# A helical minibinder at the surface of a Sphingomonas chaperone

The starting design was a 92-residue minibinder, modelled with its third and fourth helices lying against the ubiquinol-cytochrome C chaperone of Sphingomonas.

Target sequence: MRASRLRKCAGAPERRMTVKALMRLFKSEPNVARPLYNAVVERAREPDWYRDLGVPDTIDGRFAMLATIQALTTLRLEQGEDEARRSSVALTECFIENMDVEMRQLGISDPGISKKVGKLVGSLGNRVGEWRRVAAGEASWTAATHRSVYREVEVEGSVAALMEQRLRAFWAALQRTSDEALVAGQLP

Starting design: SEEEKFEEVVEEVKEIAYKYRDPEKIDEAADAIVEVIKEKFPDEDDVDVLIEPAIEAFREILEEGHPPLLFELIFLLFHVYFKLLEELEEEQ

Predicted structure:
Amino acid sequence: MRASRLRKCAGAPERRMTVKALMRLFKSEPNVARPLYNAVVERAREPDWYRDLGVPDTIDGRFAMLATIQALTTLRLEQGEDEARRSSVALTECFIENMDVEMRQLGISDPGISKKVGKLVGSLGNRVGEWRRVAAGEASWTAATHRSVYREVEVEGSVAALMEQRLRAFWAALQRTSDEALVAGQLP
Amino acid sequence: SEEEKFEEVVEEVKEIAYKYRDPEKIDEAADAIVEVIKEKFPDEDDVDVLIEPAIEAFREILEEGHPPLLFELIFLLFHVYFKLLEELEEEQ
């Protein structure tokens, strides 16, 4: 019944539910990466990022921190075998679902949700691409740390250096963690 | 048949997606995909139907698994979707 779907609503041309169309790329429930995604969220919520490491405790700063932890974890999974790679896809599905929920909780209407979720997912993908270049020795850890975490926020150089040190340690720990442990949700 | 047209579009979209992996070329890739879809289904006006061959093509690429193209394909899908919406609005 292709022609029976809700066509363009008056005043809401983006009600076509782009997030729902995107979710059709993914396999259905249960999402096997939910435990790992929860661990990513909890890591990004640790207070030290905000109290000691200069991340603004704002919606934008919290997103930047979440997307950074998510991007590094996703990149590590992409480097693994088939199960880890499938988990990276499932982890991204969790991220998209979470962004949709967050936008609705902020009161953003359906016409705006798809555009905003698309921008946030694109921002995550840009981070994965940049961190991939860093891991390959093709880009600067320092520059990537600033772009991924701080963006336009000015931060003291000594604070940014500590953030880079924390991210390097996290990346090293991800490298030492097995595919199997990560897939099970054991974020180091 | 409609099934044959669908399969042809799926294969053409896969080819475009594999060729245009550069993030800076995403707009060109999306334009090419939209053109392929609209050429094969010129009378269809439901974006959720028009996007189906792209979704199927991208699922097949993800199943093949090499290279890892997830985010490239997600962003490309959004571009295609919004370009299809724009074309449908202009046809009114």

On binder helix 3, Glu52, Ile55, Phe58 and Arg59 gathered around target Arg24 and Leu25. Helix 4 laid Leu70, Phe71, Ile74, Phe75, Leu77 and Phe78 across a largely nonpolar target surface that included Leu22, Val89 and the helix running through Gly118 to Val128. Farther along, binder Tyr81 reached Arg16 in a target loop.

All structures and outcomes here were computed, and none was confirmed by experiment. Each candidate carried one or two swaps in the binder and was compared with the reference, the best design up to that point.

## The nonpolar face and its margins

The swap of phenylalanine 78 to leucine was flagged as probably indistinguishable from the reference in predicted binding. The ring had rested on target Leu22 and Gly118, whereas leucine met Thr18 in a shifted pose. Binder Tyr81 let go of target Arg16, while binder Asp48 gained a salt bridge to target Arg24, so the changes may have offset one another. The swap was not kept.

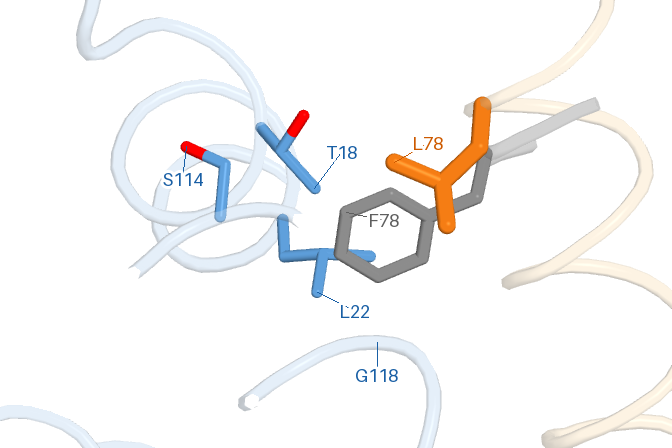
Phenylalanine 78 to leucine, with the old side chain in gray, the new one in orange, and target Thr18, Leu22, Ser114 and Gly118 in blue. Dashes in these pictures mark polar contacts in a single prediction; a bond that most other predictions lack is treated as absent in the text.

Predicted binding by the candidate combining glutamate 63 to tryptophan with glutamine 92 to tyrosine resembled that of the reference. Glutamate had only grazed target Lys27, while tryptophan lay against both Lys27 and Arg86. Binder position 92 found no lasting partner in either form. The pose moved, the extra packing brought no evident benefit, and the reference stood.

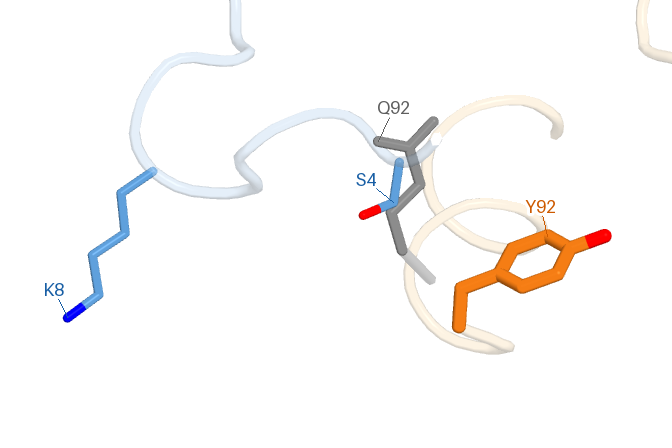
Glutamine 92 to tyrosine, shown with target Ser4 and Lys8.

Swapping isoleucine 74 to tryptophan together with phenylalanine 78 to leucine was predicted to leave the binder far less able to bind. Binder Ile74 had sat against target Leu22 and Val121, but this candidate could not be placed on the target with confidence. Since Leu78 alone had been tolerated, the likely difficulty was fitting a bulky indole into the space at position 74.

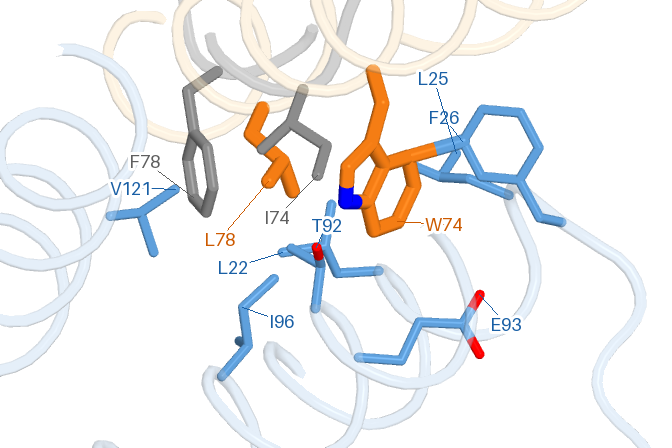
Isoleucine 74 to tryptophan and phenylalanine 78 to leucine, with target residues including Leu22, Leu25, Phe26 and Val121.

## Around the target's Arg15 loop and Arg24 helix

Set against the reference, the candidate with glutamate 52 to aspartate and phenylalanine 82 to aspartate was predicted to bind far more tightly. The shorter acid at 52 preserved the salt bridge to target Arg24. Binder Phe82 had lacked a steady partner, but Asp82 formed a salt bridge with target Arg15, lay against Arg16 and hydrogen-bonded to its backbone.

A carboxylate suits such an arginine-bearing loop, although the swaps came together and the pose shifted, so neither could be credited alone. Both were carried forward in the new reference.

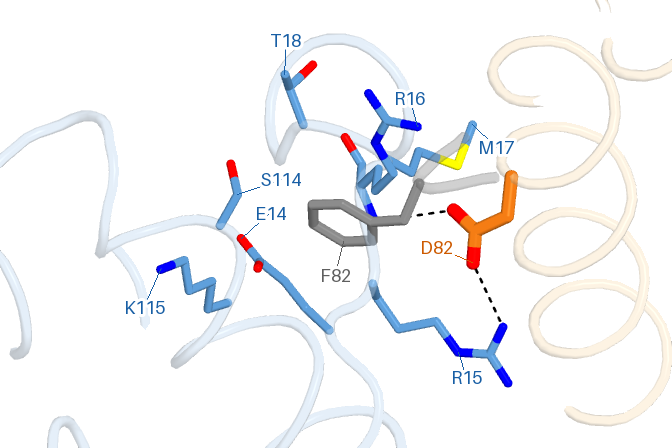
Phenylalanine 82 to aspartate, with target Glu14 through Thr18, Ser114 and Lys115.

Returning aspartate 52 to glutamate while changing phenylalanine 78 to leucine was flagged as probably much looser in modelled binding. Position 52 still paired with target Arg24. In this reference, however, binder Phe78 spanned target Arg15, Met17 and Leu22, and leucine reached only Met17. Binder Asp82 also lost its hydrogen bond to the target backbone. The ring may have mattered more in this pose than at the start, or the longer acid may have contributed.

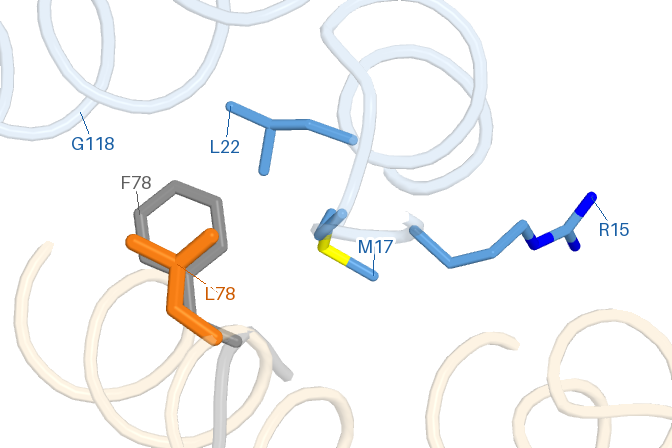
Phenylalanine 78 to leucine, with target Arg15, Met17, Leu22 and Gly118.

Computed binding by the candidate with leucine 62 to phenylalanine and histidine 79 to arginine trailed far behind that of the reference. Phe62 retained target Leu25 and added Val89, but the pose shifted and binder Leu70 came away from target Phe26 and Thr92. Histidine had brushed target Arg15, whereas arginine held no stable contact. Crowding at 62 and charge repulsion at 79 were both plausible causes.

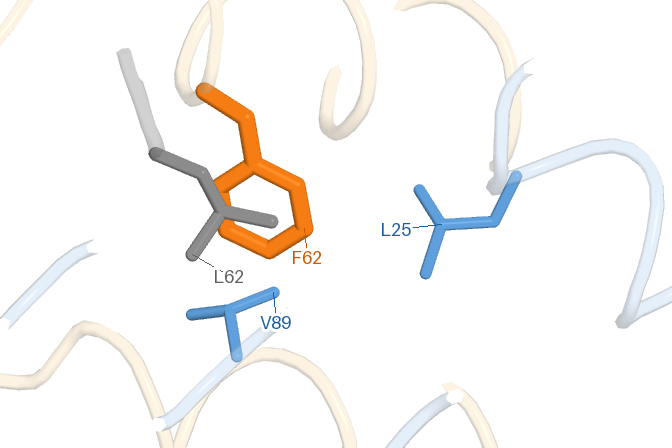
Leucine 62 to phenylalanine, with target Leu25 and Val89.

The pairing of leucine 77 to phenylalanine with histidine 79 to serine was expected to leave the binder less able to hold the target. Phe77 reached beyond target Met17 to Ala21, Leu22 and Leu25, while Ser79 had no consistent partner. Meanwhile binder Ile74 lost target Leu22, and binder Phe78 lost target Arg15. The larger ring may have gained its contacts at its neighbours' expense.

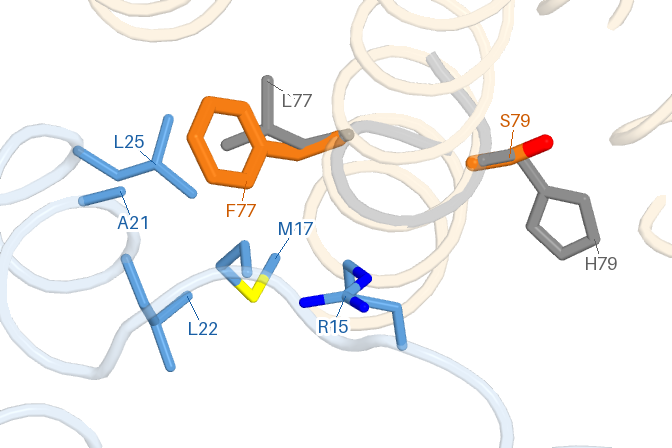
Leucine 77 to phenylalanine and histidine 79 to serine, with target Arg15, Met17, Ala21, Leu22 and Leu25.

Compared with the reference, the candidate with only histidine 79 to glutamate was predicted to bind more tightly. A glancing contact with target Arg15 became a salt bridge, and binder Phe78 gained packing against target Val121. Glutamate offered a negative charge that histidine, arginine and serine could not, which probably explained the gain. Glu79 joined Asp52 and Asp82 in the reference.

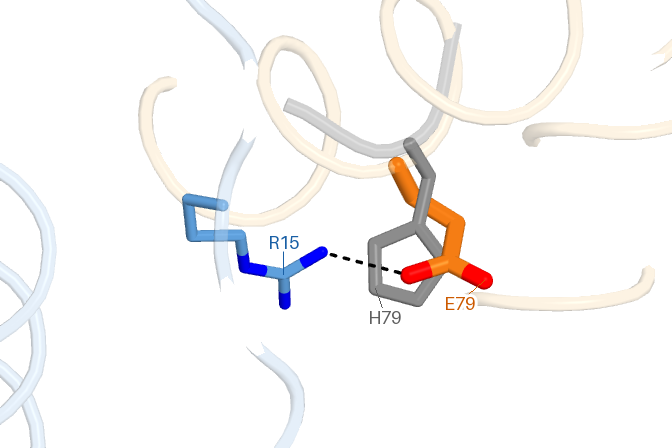
Histidine 79 to glutamate, with target Arg15.

## Along the binder's fourth helix

Changing phenylalanine 75 to leucine was flagged as probably much looser than the reference in predicted binding. The ring had covered target Gly122 and Gly125, while leucine touched only Gly122. The pose shifted, breaking the salt bridges from binder Glu63 to target Lys27 and from binder Asp82 to target Arg15. Glycines leave a helix's backbone exposed, and a flat ring probably covered that shallow patch better than a branched chain.

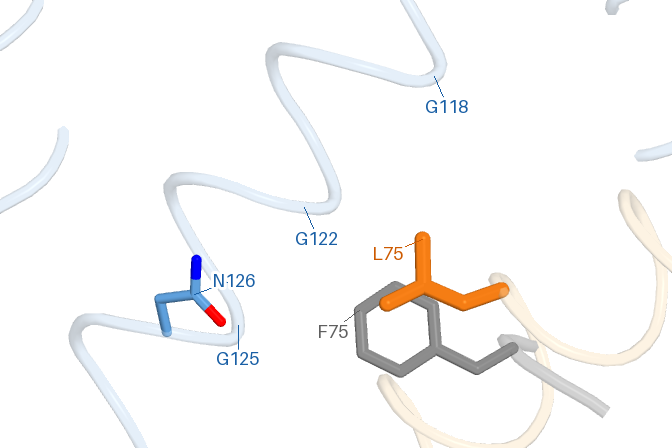
Phenylalanine 75 to leucine, with target Gly118, Gly122, Gly125 and Asn126.

Modelled binding by the candidate with leucine 85 to methionine and glutamate 89 to phenylalanine fell short of that of the reference. Both original residues had engaged target Arg16, leucine by packing and glutamate by a salt bridge. In the altered pose, Met85 just skimmed target Pro13, and Phe89 lay on target Gly11, Ala12 and Pro13. This nonpolar contact apparently did not repay the loosened hold on the arginine.

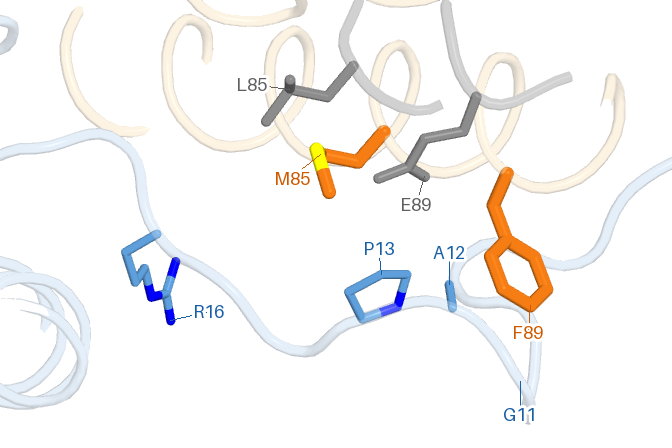
Glutamate 89 to phenylalanine and leucine 85 to methionine, with target Gly11, Ala12, Pro13 and Arg16.

Together, phenylalanine 75 to methionine and phenylalanine 78 to isoleucine were predicted to leave the binder less able to bind. Met75 kept only target Gly122, and Ile78 kept only target Met17, giving up Arg15, Leu22 and Val121. The pose moved and binder Glu79 lost its salt bridge. The smaller side chains seemed unable to cover as much surface as the rings, though their separate costs were unresolved.

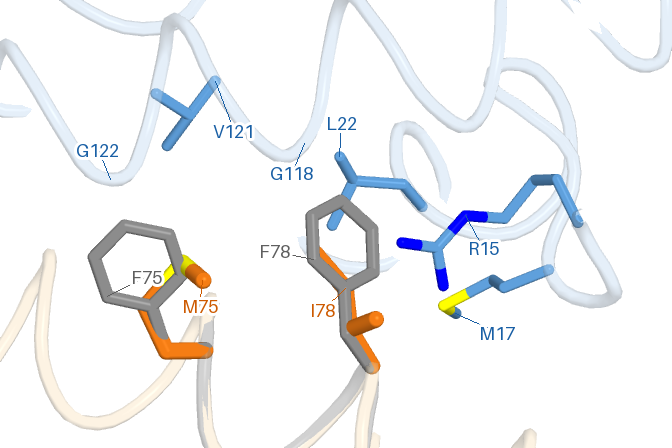
Phenylalanine 78 to isoleucine and phenylalanine 75 to methionine, with the old binder laid onto the new pose beside target Arg15, Met17, Leu22, Gly118, Val121 and Gly122.

## The charged borders of the interface

Measured in predicted binding against the reference, the candidate with arginine 59 to glutamate and glutamate 89 to aspartate was far weaker. Glu59 stayed on target Leu25 and gained a salt bridge to Lys27, but could not donate arginine's hydrogen bond to the backbone of target Arg24. Asp89, shorter by a methylene group, no longer held target Arg16. Either loss, or both, may have outweighed the new charge pair.

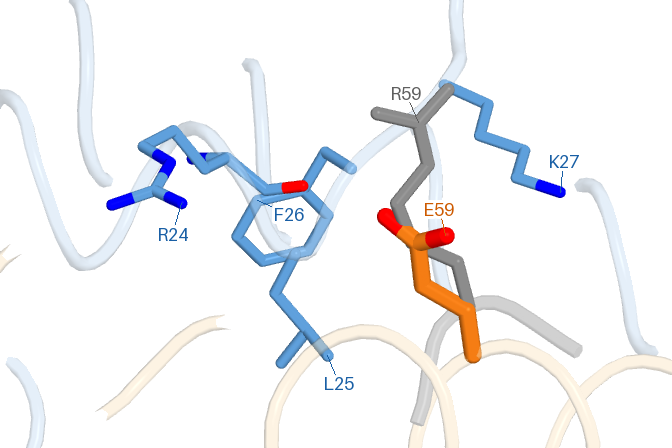
Arginine 59 to glutamate, with target Arg24, Leu25, Phe26 and Lys27.

Shortening glutamate 63 to aspartate was flagged as probably no different from the reference in computed binding. Either acid formed the salt bridge to target Lys27, perhaps because the flexible lysine could accommodate both lengths. The reference kept Glu63.

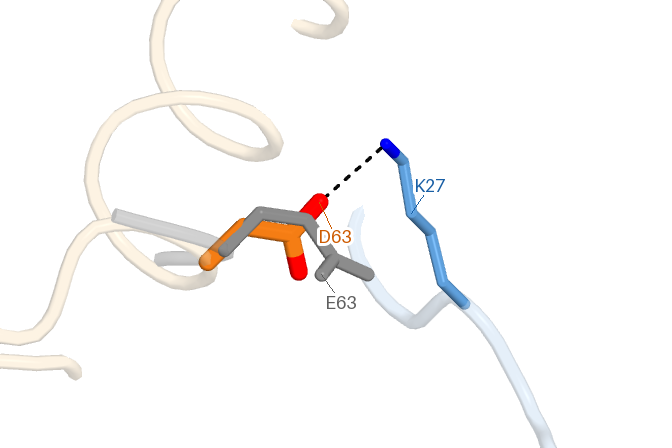
Glutamate 63 to aspartate, with target Lys27.

Predicted binding by the aspartate 82 to tryptophan candidate lagged far behind that of the reference. Tryptophan still leaned on target Arg16, but lost the hydrogen bond to its backbone and the salt bridge to target Arg15. As the pose shifted, binder Asp48 and Arg59 also lost their hydrogen bonds with target Arg24, although Asp48 picked up target Arg15. This single swap supported the inference that position 82 favored a small acid over an aromatic ring.

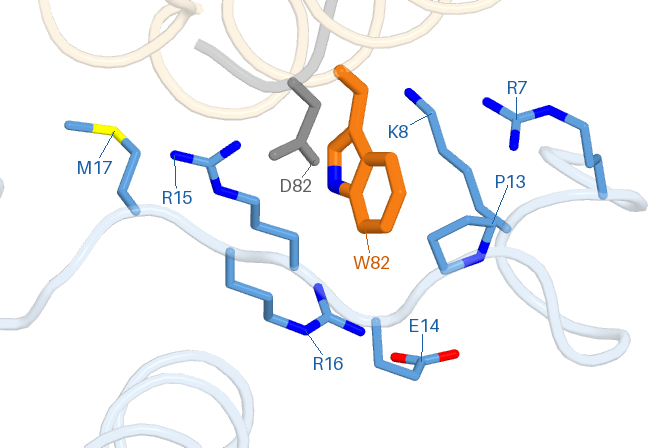
Aspartate 82 to tryptophan, with target Arg7, Lys8 and Pro13 through Met17.

The swap of isoleucine 55 to glutamine was expected to leave the binder far less able to bind. Glutamine maintained the packing against target Arg24 and added hydrogen bonds to it and to the backbone of target Ala21. Elsewhere, binder Phe75 lost target Gly125, and binder Phe78 lost target Val121. The local contacts did not explain so large a decline, although stripping water from a polar amide may have cost more than the new bonds returned.

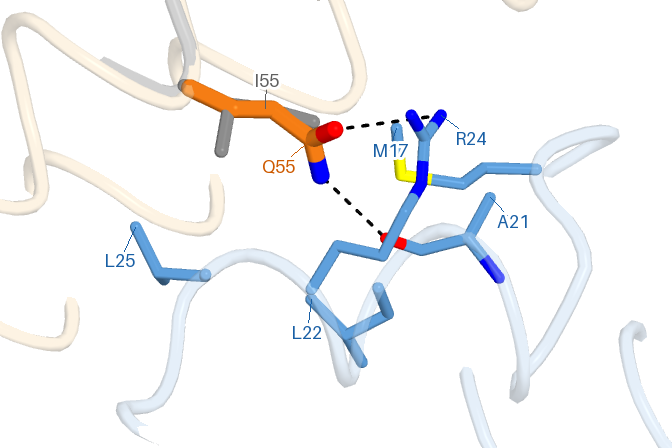
Isoleucine 55 to glutamine, with target Met17, Ala21, Leu22, Arg24 and Leu25.

## The interface as a whole

The best design overall carried glutamate 52 to aspartate, histidine 79 to glutamate and phenylalanine 82 to aspartate. It ranked far above the start in predicted binding, and its interface was modelled with confidence.

Final design: SEEEKFEEVVEEVKEIAYKYRDPEKIDEAADAIVEVIKEKFPDEDDVDVLIDPAIEAFREILEEGHPPLLFELIFLLFEVYDKLLEELEEEQ

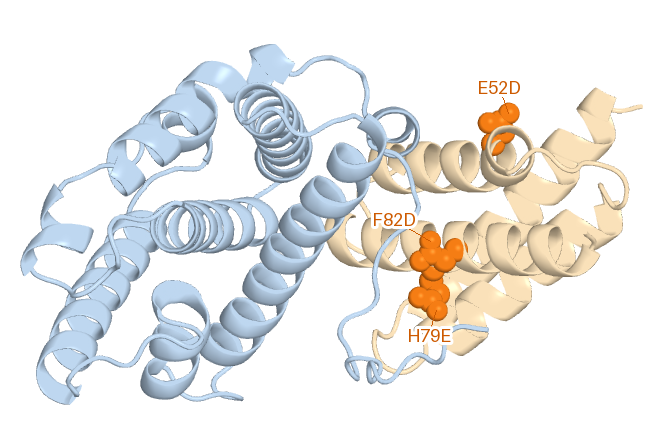
The whole final complex, with the target in pale blue, the binder in pale orange and the side chains that differ from the start as orange spheres.

The predictions favored a nonpolar centre on binder helix 4, with acids facing the target's basic loop. Binder Glu79 and Asp82 paired with target Arg15, while binder Tyr81, Leu85 and Glu89 engaged target Arg16. In the centre, the preferred binder residues were phenylalanine at 75 and, less certainly, at 78, with moderately sized aliphatic chains at 74 and 77, beside the unvaried Leu70 and Phe71. On helix 3, the favored arrangement was nonpolar Ile55 and Leu62, a hydrogen-bond donor in Arg59, aspartate at 52 facing target Arg24, and either acid at 63 facing target Lys27.

The predictions argued most directly against leucine at binder position 75, glutamine at 55 and a bulky aromatic at 82. Paired swaps also cautioned against enlarging 62, 74 or 77, reversing the charge at 59, or giving up glutamate at 89. New contacts were generally a poor bargain when they disturbed the central packing or the hold on the target's arginines.